# Shaping a minibinder for a fungal peroxiredoxin

The target is a thioredoxin-dependent peroxiredoxin from leotiomyceta: MLPKRSPRSEAGVVLFTYPKASTPGCTTQVCLFRDSYEPLTATGLAIHGLSADSTKANTTFKEKKELPYPLLCDPQRTLIGAIGLKKAPSGTQRGVFVVNKEGKILAAEPGGPAATVEVVKKLVEELSKGEAEGAKE

The starting binder has 86 residues: QESAAERALRFIALALASRAERLARARRRSPYGLRVKIGPVEKESPISPSGRKRYRYILPFEILAEDGSRPLERKQLTIEFDEAQQ

The binder's first helix lies over a largely hydrophobic patch that includes target Val13, Leu79, Phe97 and Val99. Its fourth strand runs alongside target Leu72 and Cys73, while a loop and the tail reach target Glu63 and Thr59, respectively.

All structures and outcomes here are computational estimates, and none has been measured. Each design is made from the running best, initially the starting binder, and its mutations carry forward only if it ranks better.

## The strand edge and neighbouring helix

What happens with methionine in place of Leu14, phenylalanine in place of Leu77 and methionine in place of Asp82? Binder Leu14 grazes target Lys101 and Gly103, binder Leu77 rests on target Leu79, and binder Asp82 hydrogen-bonds to target Thr59.

Result: The design ranks far worse. The binder shifts, its Phe77 finds no lasting partner, and its Met82 trades target Thr59 for Thr55, Pro75 and the Cys73 backbone. Disrupted strand pairing may be responsible, but no mutation is isolated.

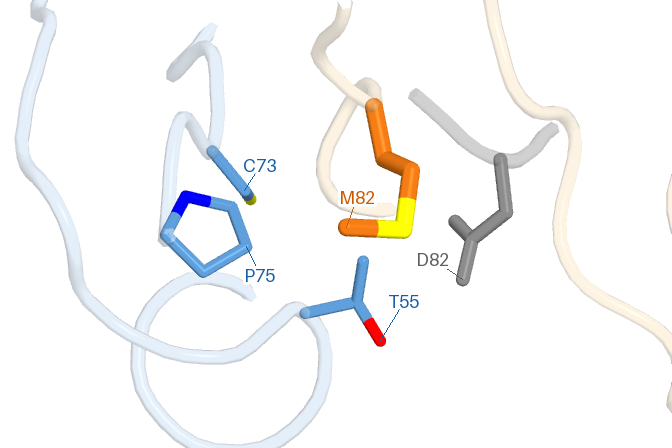
Methionine (orange) in place of Asp82 (gray) is shown near target Thr55, Cys73 and Pro75 (blue), with the old binder laid onto the new pose. Here and below, any dashes link polar atoms that lie close in one sampled model; only those that persist from model to model count as bonds in the text.

Binder Ala15 sits against target Val99, Gly103 and Ile105, binder Arg52 forms a salt bridge with target Glu63, and binder Glu80 meets target Cys73 and Pro75. What follows from glycine in place of Ala15, lysine in place of Arg52 and alanine in place of Glu80?

Result: Predicted affinity is about the same. The salt bridge disappears and binder Gly15 makes only faint contact, while binder Ala80 keeps the backbone hydrogen bond to target Cys73. That bond needs no side chain, which may explain part of the tolerance.

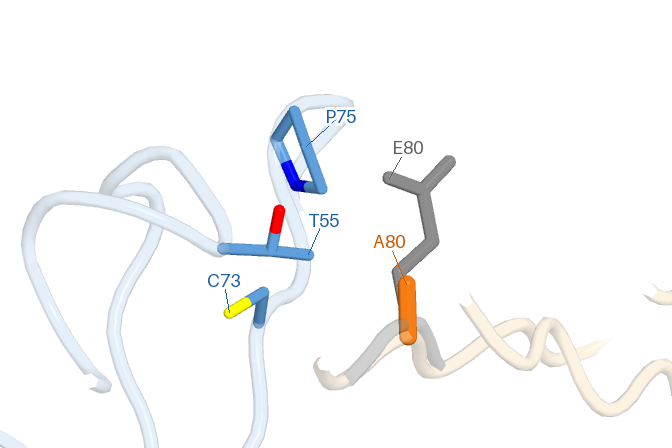
Alanine in place of Glu80 appears beside target Thr55, Cys73 and Pro75.

Binder Arg19 hydrogen-bonds to the backbone of target Ala82. How does lysine in place of Arg19 fare?

Result: The ranking hardly moves. The lysine loses that bond and only brushes target Ile105, suggesting that the bond contributes little.

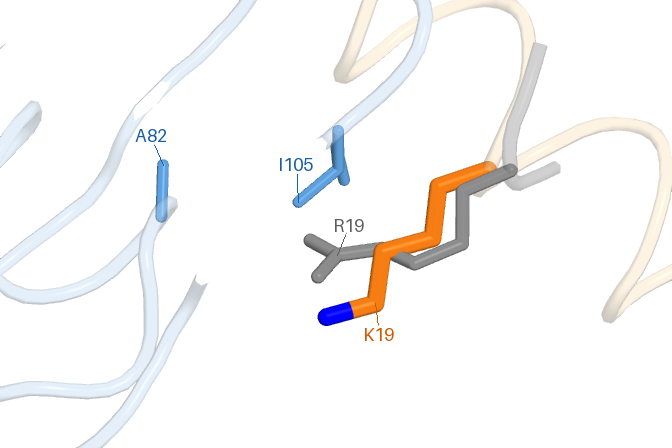
Lysine in place of Arg19 is drawn with target Ala82 and Ile105.

What about glutamine in place of Phe81, whose ring leans on target Leu72?

Result: This design is roughly level with the running best. The glutamine lightly touches target Thr55, Pro70 and Leu72, and binder Ile79 picks up target Leu79. The aromatic ring appears dispensable.

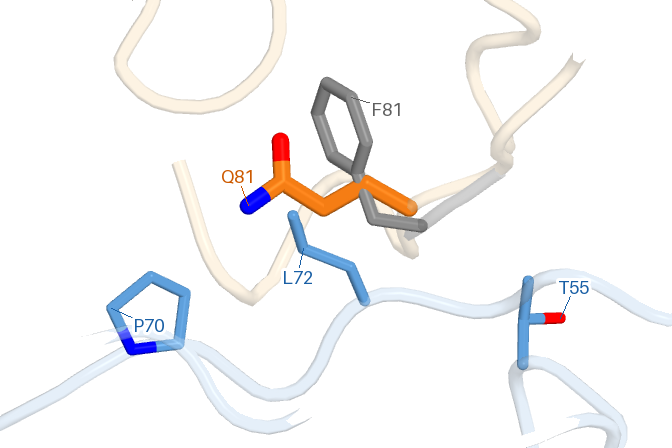
Glutamine in place of Phe81 is shown with target Thr55, Pro70 and Leu72.

On the helix, binder Phe11 lies against target Gly12, Val13, Asn100 and Lys101. What does tryptophan in place of Phe11 do?

Result: Predicted affinity increases, making this the running best. Tryptophan covers target Glu10, Gly12, Val13 and Lys101, and binder Leu16 gains target Ile83 and Phe97, though some contacts elsewhere fade. The broader ring probably fits the surface between the target's loops more fully.

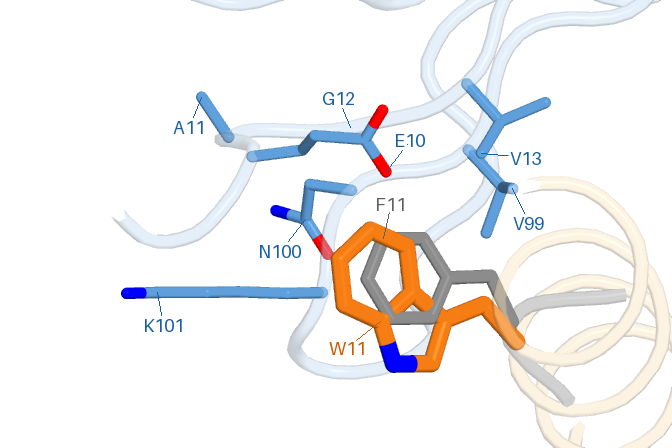
Tryptophan in place of Phe11 appears among target residues including Glu10, Gly12, Val13 and Lys101.

Binder Thr78 makes a backbone hydrogen bond with the target's own Thr78. How does valine in place of binder Thr78 compare?

Result: The design ranks better, and Val78 joins Trp11 in the running best. The bond is unchanged, so contacts do not explain the gain. Valine suits strands and might steady this one.

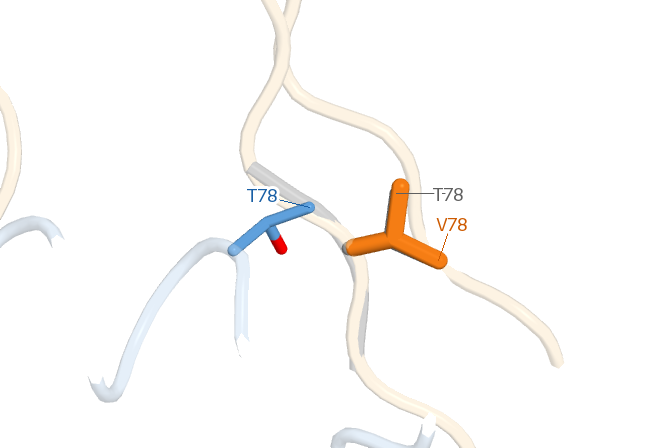
Valine in place of binder Thr78 is drawn beside target Thr78.

## Around target Leu79 and the polar rim

In the running best, binder Arg19 now rests on target Ile105. What is the effect of leucine in place of Arg19?

Result: Predicted affinity decreases, although leucine also reaches target Ile105. Since lysine is tolerated in an earlier design, this position may prefer a long, positively charged side chain.

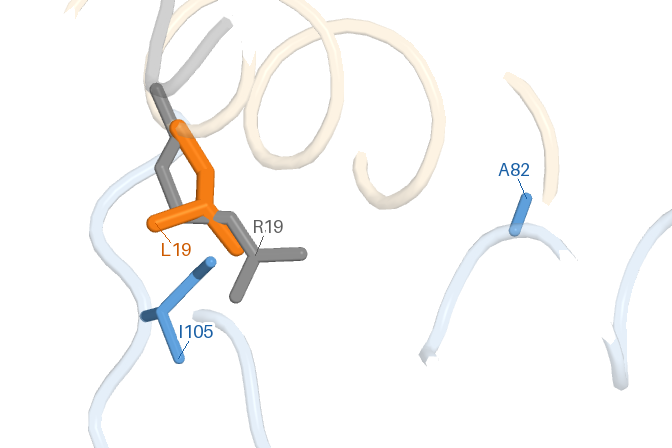
Leucine in place of Arg19 is shown with target Ala82 and Ile105.

How does the binder respond to threonine in place of Leu77, a strand residue nestled against target Leu79?

Result: It ranks far worse. Threonine touches target Thr78 and Leu79, while binder Ile12 loses target Phe97. A shorter, polar side chain is probably a poor substitute for leucine on this hydrophobic surface.

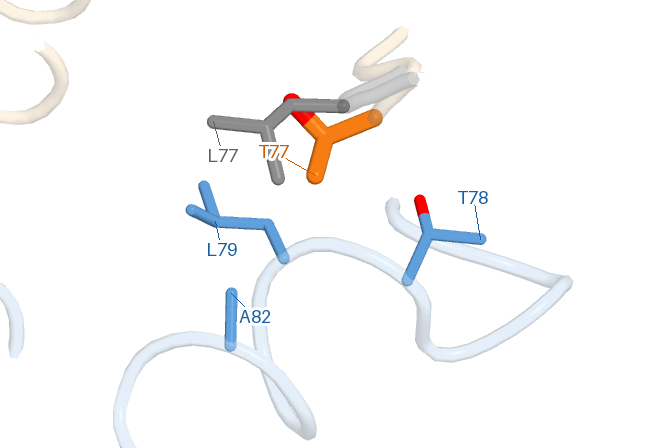
Threonine in place of Leu77 appears with target Thr78, Leu79 and Ala82.

Binder Leu9 skims target Leu79, binder Arg19 contacts target Ile105, and binder Arg52 pairs with target Glu63. What comes of valine in place of Leu9, leucine in place of Arg19 and glutamine in place of Arg52?

Result: Predicted affinity decreases sharply. In a shifted pose, binder Val9 and Gln52 lack steady contacts, binder Leu19 meets target Ala82, and binder Ile12 leaves target Leu15 and Phe97. Leucine at position 19 is unfavorable alone, and the combination may also unseat the helix.

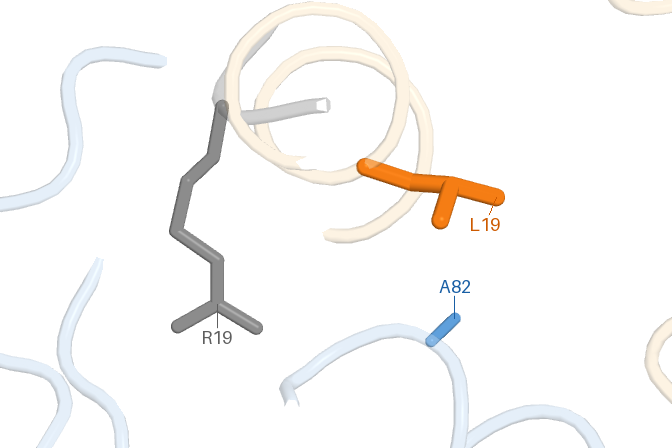
Leucine in place of Arg19 is shown by target Ala82, with the old binder laid onto the new pose.

Binder Glu80 touches target Pro75 and pairs backbone to backbone with target Cys73. Where does isoleucine in place of Glu80 leave the design?

Result: It ranks worse. Isoleucine keeps both contacts and adds target Thr55, so the contacts offer no clear cause. Given the earlier tolerance of alanine, branched hydrophobic bulk seems a likelier problem than lost charge.

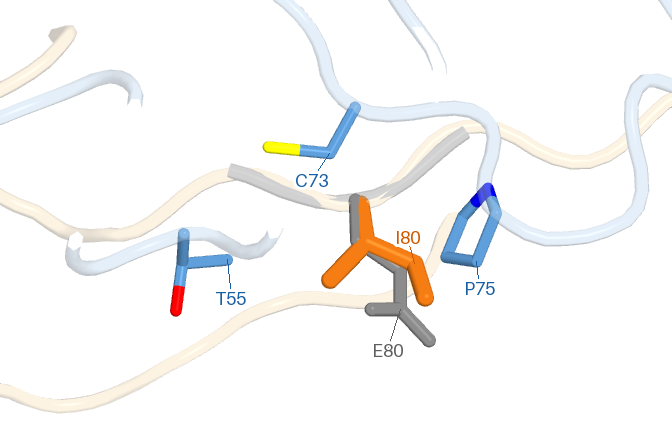
Isoleucine in place of Glu80 is drawn with target Thr55, Cys73 and Pro75.

What happens with lysine in place of Arg52, leucine in place of Ile79 and arginine in place of Gln85? Binder Arg52 pairs with target Glu63, and binder Ile79 grazes target Leu72, Cys73 and Leu79. Binder Gln85 touches target Pro70 and hydrogen-bonds to target Thr59 and the Leu71 backbone.

Result: The design ranks far worse. It cannot be placed reliably on the target, so its contacts are unknown. Lysine at binder position 52 is tolerated in an earlier combination, which points tentatively to the other mutations.

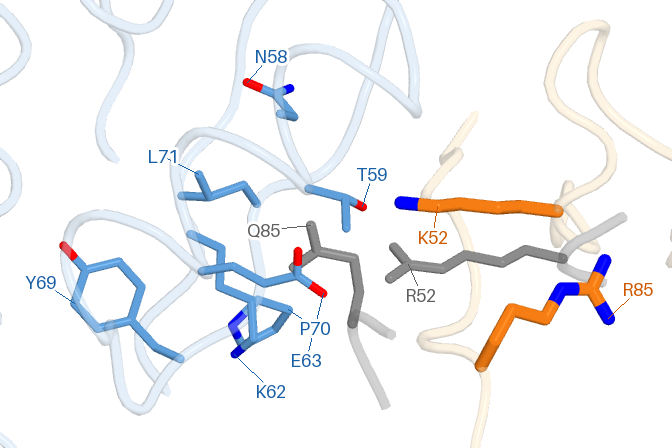
Arginine in place of Gln85 and lysine in place of Arg52 are laid onto the earlier pose near target Thr59, Glu63, Pro70 and Leu71.

Binder Leu9 makes only glancing contact with target Leu79. How does phenylalanine in place of Leu9 perform?

Result: Predicted affinity decreases. The ring engages target Leu79 no more firmly, so it may add bulk without useful packing, though the contacts leave the cause open.

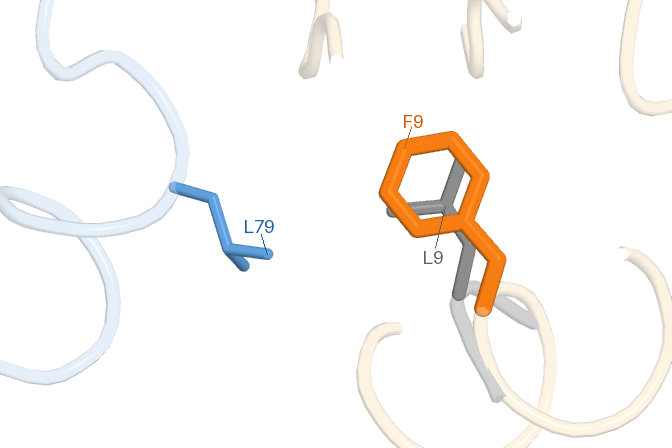
Phenylalanine in place of Leu9 appears beside target Leu79.

What about tyrosine in place of Gln85, the tail residue hydrogen-bonded to target Thr59 and Leu71?

Result: There is a large decrease in predicted affinity. Tyrosine retains contact with target Pro70 but makes neither bond. Glutamine's amide can both donate and accept hydrogen bonds, in a geometry the bulky ring probably cannot reproduce.

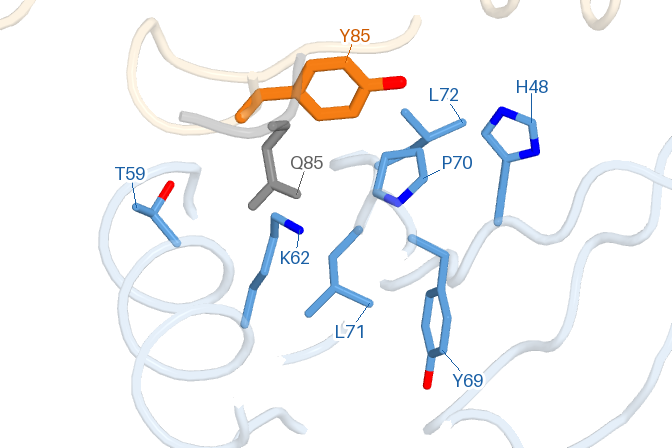
Tyrosine in place of Gln85 is shown among target residues including Thr59, Pro70 and Leu71.

## The helix face and flanking strand

Binder Ile12 contacts target Leu15 and Phe97, binder Leu16 contacts target Ala82, Ile83 and Phe97, and binder Ser18 has no steady partner. What follows from valine in place of Ile12, tyrosine in place of Leu16 and arginine in place of Ser18?

Result: The design ranks better, and all three mutations enter the running best. The valine fits against target Leu79, Ile83 and Phe97, and the tyrosine against target Ala82. The arginine touches target Gly103 and hydrogen-bonds to the backbone of target Glu102. Binder Leu9 also settles onto target Leu79. Repacking and the new bond may both help, but their contributions cannot be separated.

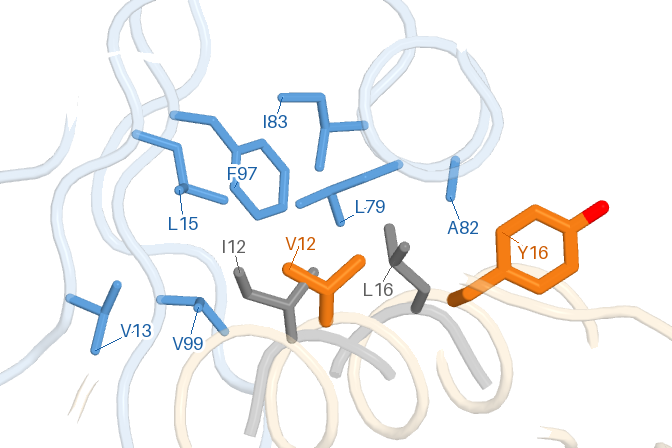
Valine in place of Ile12 and tyrosine in place of Leu16 appear with target residues including Leu79, Ala82, Ile83 and Phe97.

Binder Trp11 now spans target Gly12, Val13 and Val99 through Lys101, binder Arg18 bonds to target Glu102, and binder Leu77 meets target Leu79. What is the effect of serine in place of both Trp11 and Arg18, with valine in place of Leu77?

Result: Predicted affinity decreases steeply. Binder Ser11 only brushes target Val13 and Val99, binder Ser18 has no lasting contact, and the valine still reaches target Leu79. Losing the large ring plausibly contributes, though all three side chains shrink together.

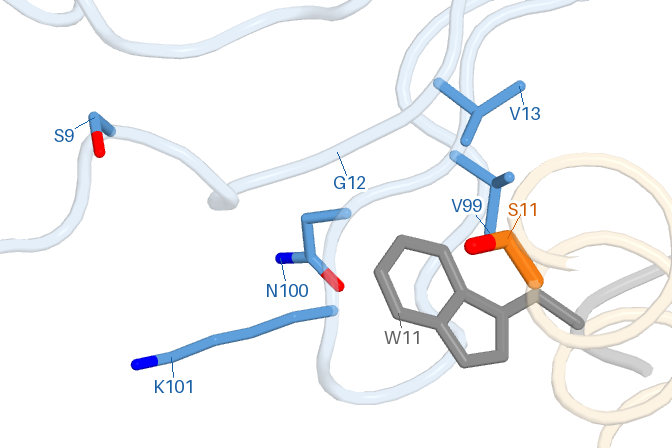
Serine in place of Trp11 is drawn with target residues including Gly12, Val13, Val99 and Lys101.

How does the design fare with leucine in place of Tyr16, serine in place of Pro60 and glutamate in place of Asp82? Binder Tyr16 touches target Ala82, binder Pro60 has no steady target contact, and binder Asp82 hydrogen-bonds to target Thr59.

Result: It ranks far worse. The leucine keeps target Ala82 and the serine stays unengaged, but the glutamate switches to target Thr55, and binder Gln85 loses both hydrogen bonds. The longer acid may upset this polar network, although the other mutations could also matter.

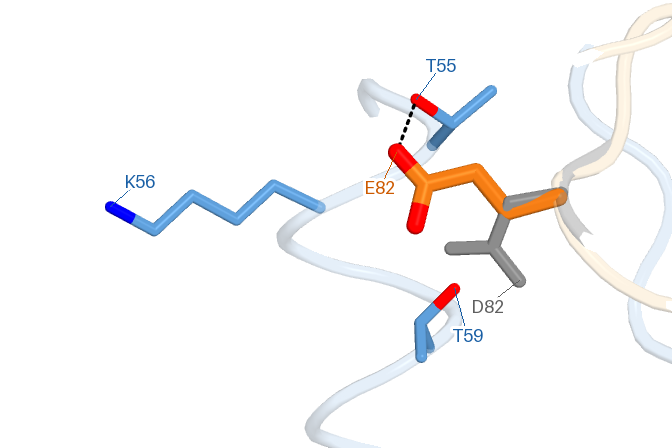
Glutamate in place of Asp82 is shown with target Thr55, Lys56 and Thr59.

Binder Leu14 rests on target Gly103, binder Lys75 lacks a steady partner, and binder Gln76 skims target Thr78. What comes of isoleucine in place of Leu14, arginine in place of Lys75 and glutamate in place of Gln76?

Result: Predicted affinity is essentially unchanged. Isoleucine and glutamate preserve the old contacts, while arginine grazes target Thr78, Gly81 and Ala82. These mutations are probably too conservative or peripheral to matter.

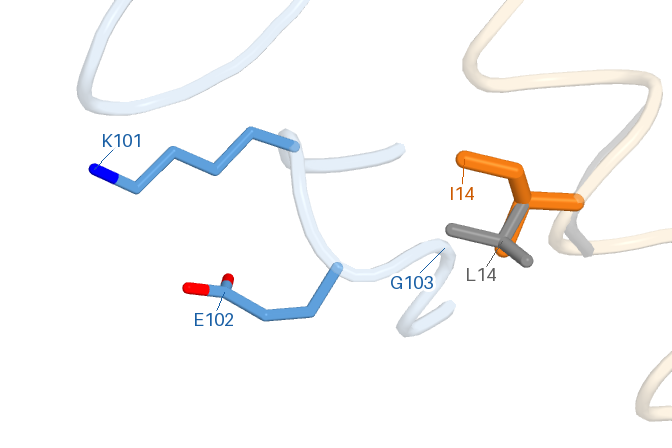
Isoleucine in place of Leu14 appears beside target Lys101, Glu102 and Gly103.

Binder Ala4 lightly touches target Val13, Ala46 and His48, binder Arg7 brushes target Ser9, and binder Leu9 lies on target Leu79. What happens with asparagine in place of Ala4, tyrosine in place of Arg7 and threonine in place of Leu9?

Result: The design ranks far worse. Asparagine gains target Pro70 and a backbone hydrogen bond with target His48, and tyrosine reaches target Val13 and Ala46. However, threonine disengages, and binder Trp11 loses target Gly12 and Val99. The new contacts may displace more valuable ones.

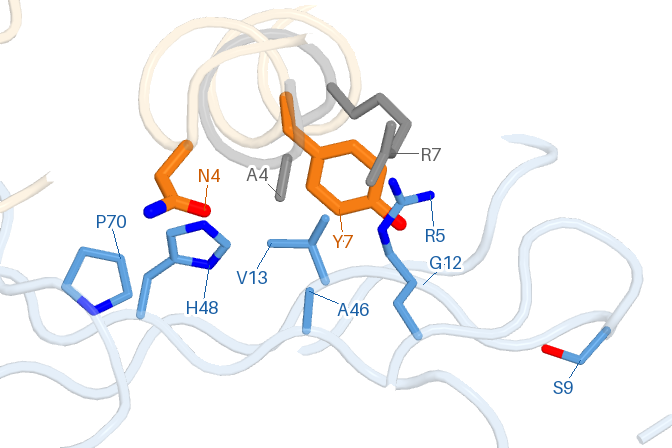
Tyrosine in place of Arg7 and asparagine in place of Ala4 are drawn with target residues including Val13, Ala46, His48 and Pro70.

Binder Ile79 now sits against target Leu72 and Leu79. What does valine in place of Ile79 do?

Result: The ranking stays about level. Valine keeps both contacts, suggesting that a slightly smaller branched side chain suffices.

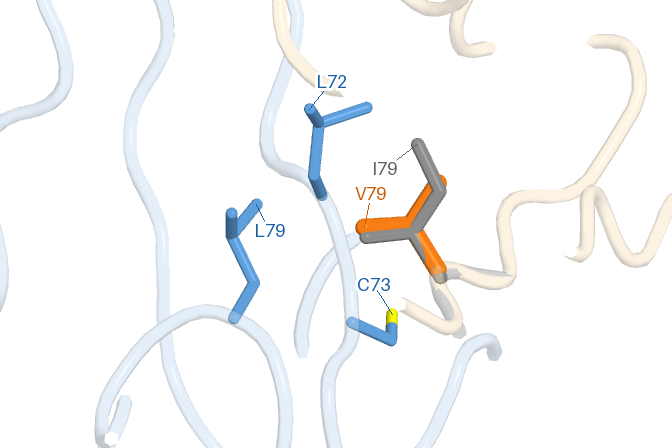
Valine in place of Ile79 is shown with target Leu72, Cys73 and Leu79.

## The whole interface

The overall best design is: QESAAERALRWVALAYARRAERLARARRRSPYGLRVKIGPVEKESPISPSGRKRYRYILPFEILAEDGSRPLERKQLVIEFDEAQQ

It carries Trp11, Val12, Tyr16, Arg18 and Val78, ranks far better than the start, and has a confidently predicted interface.

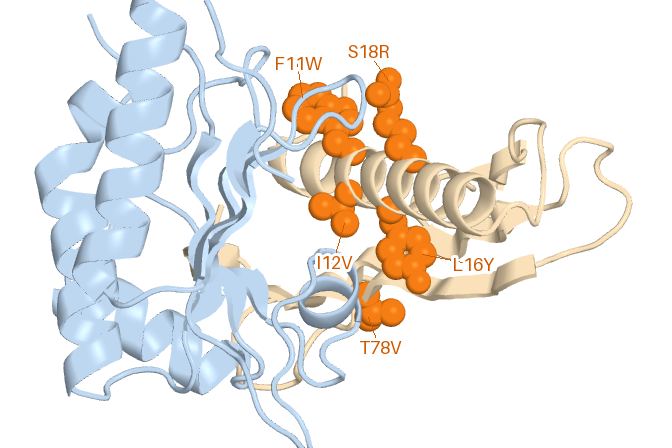
The final complex shows the target in pale blue and the binder in pale orange, with side chains that differ from the start as orange spheres.

On the binder's helix, the predictions favor tryptophan at position 11, leucine at 9 and a long, positively charged residue at 19. Val12, Tyr16 and Arg18 are favored as a set, combining hydrophobic packing with a bond to the target's backbone. Along the binder's strand and tail, they favor leucine at 77 against target Leu79, valine at 78, and glutamine at 85, probably supported by aspartate at 82, bonding to target Thr59.

The predictions argue against phenylalanine at binder position 9, leucine at 19, threonine at 77, isoleucine at 80 and tyrosine at 85. Extra contacts alone do not reliably raise predicted affinity, so the favored approach is to preserve the helix packing, strand pairing and tail hydrogen bonds together.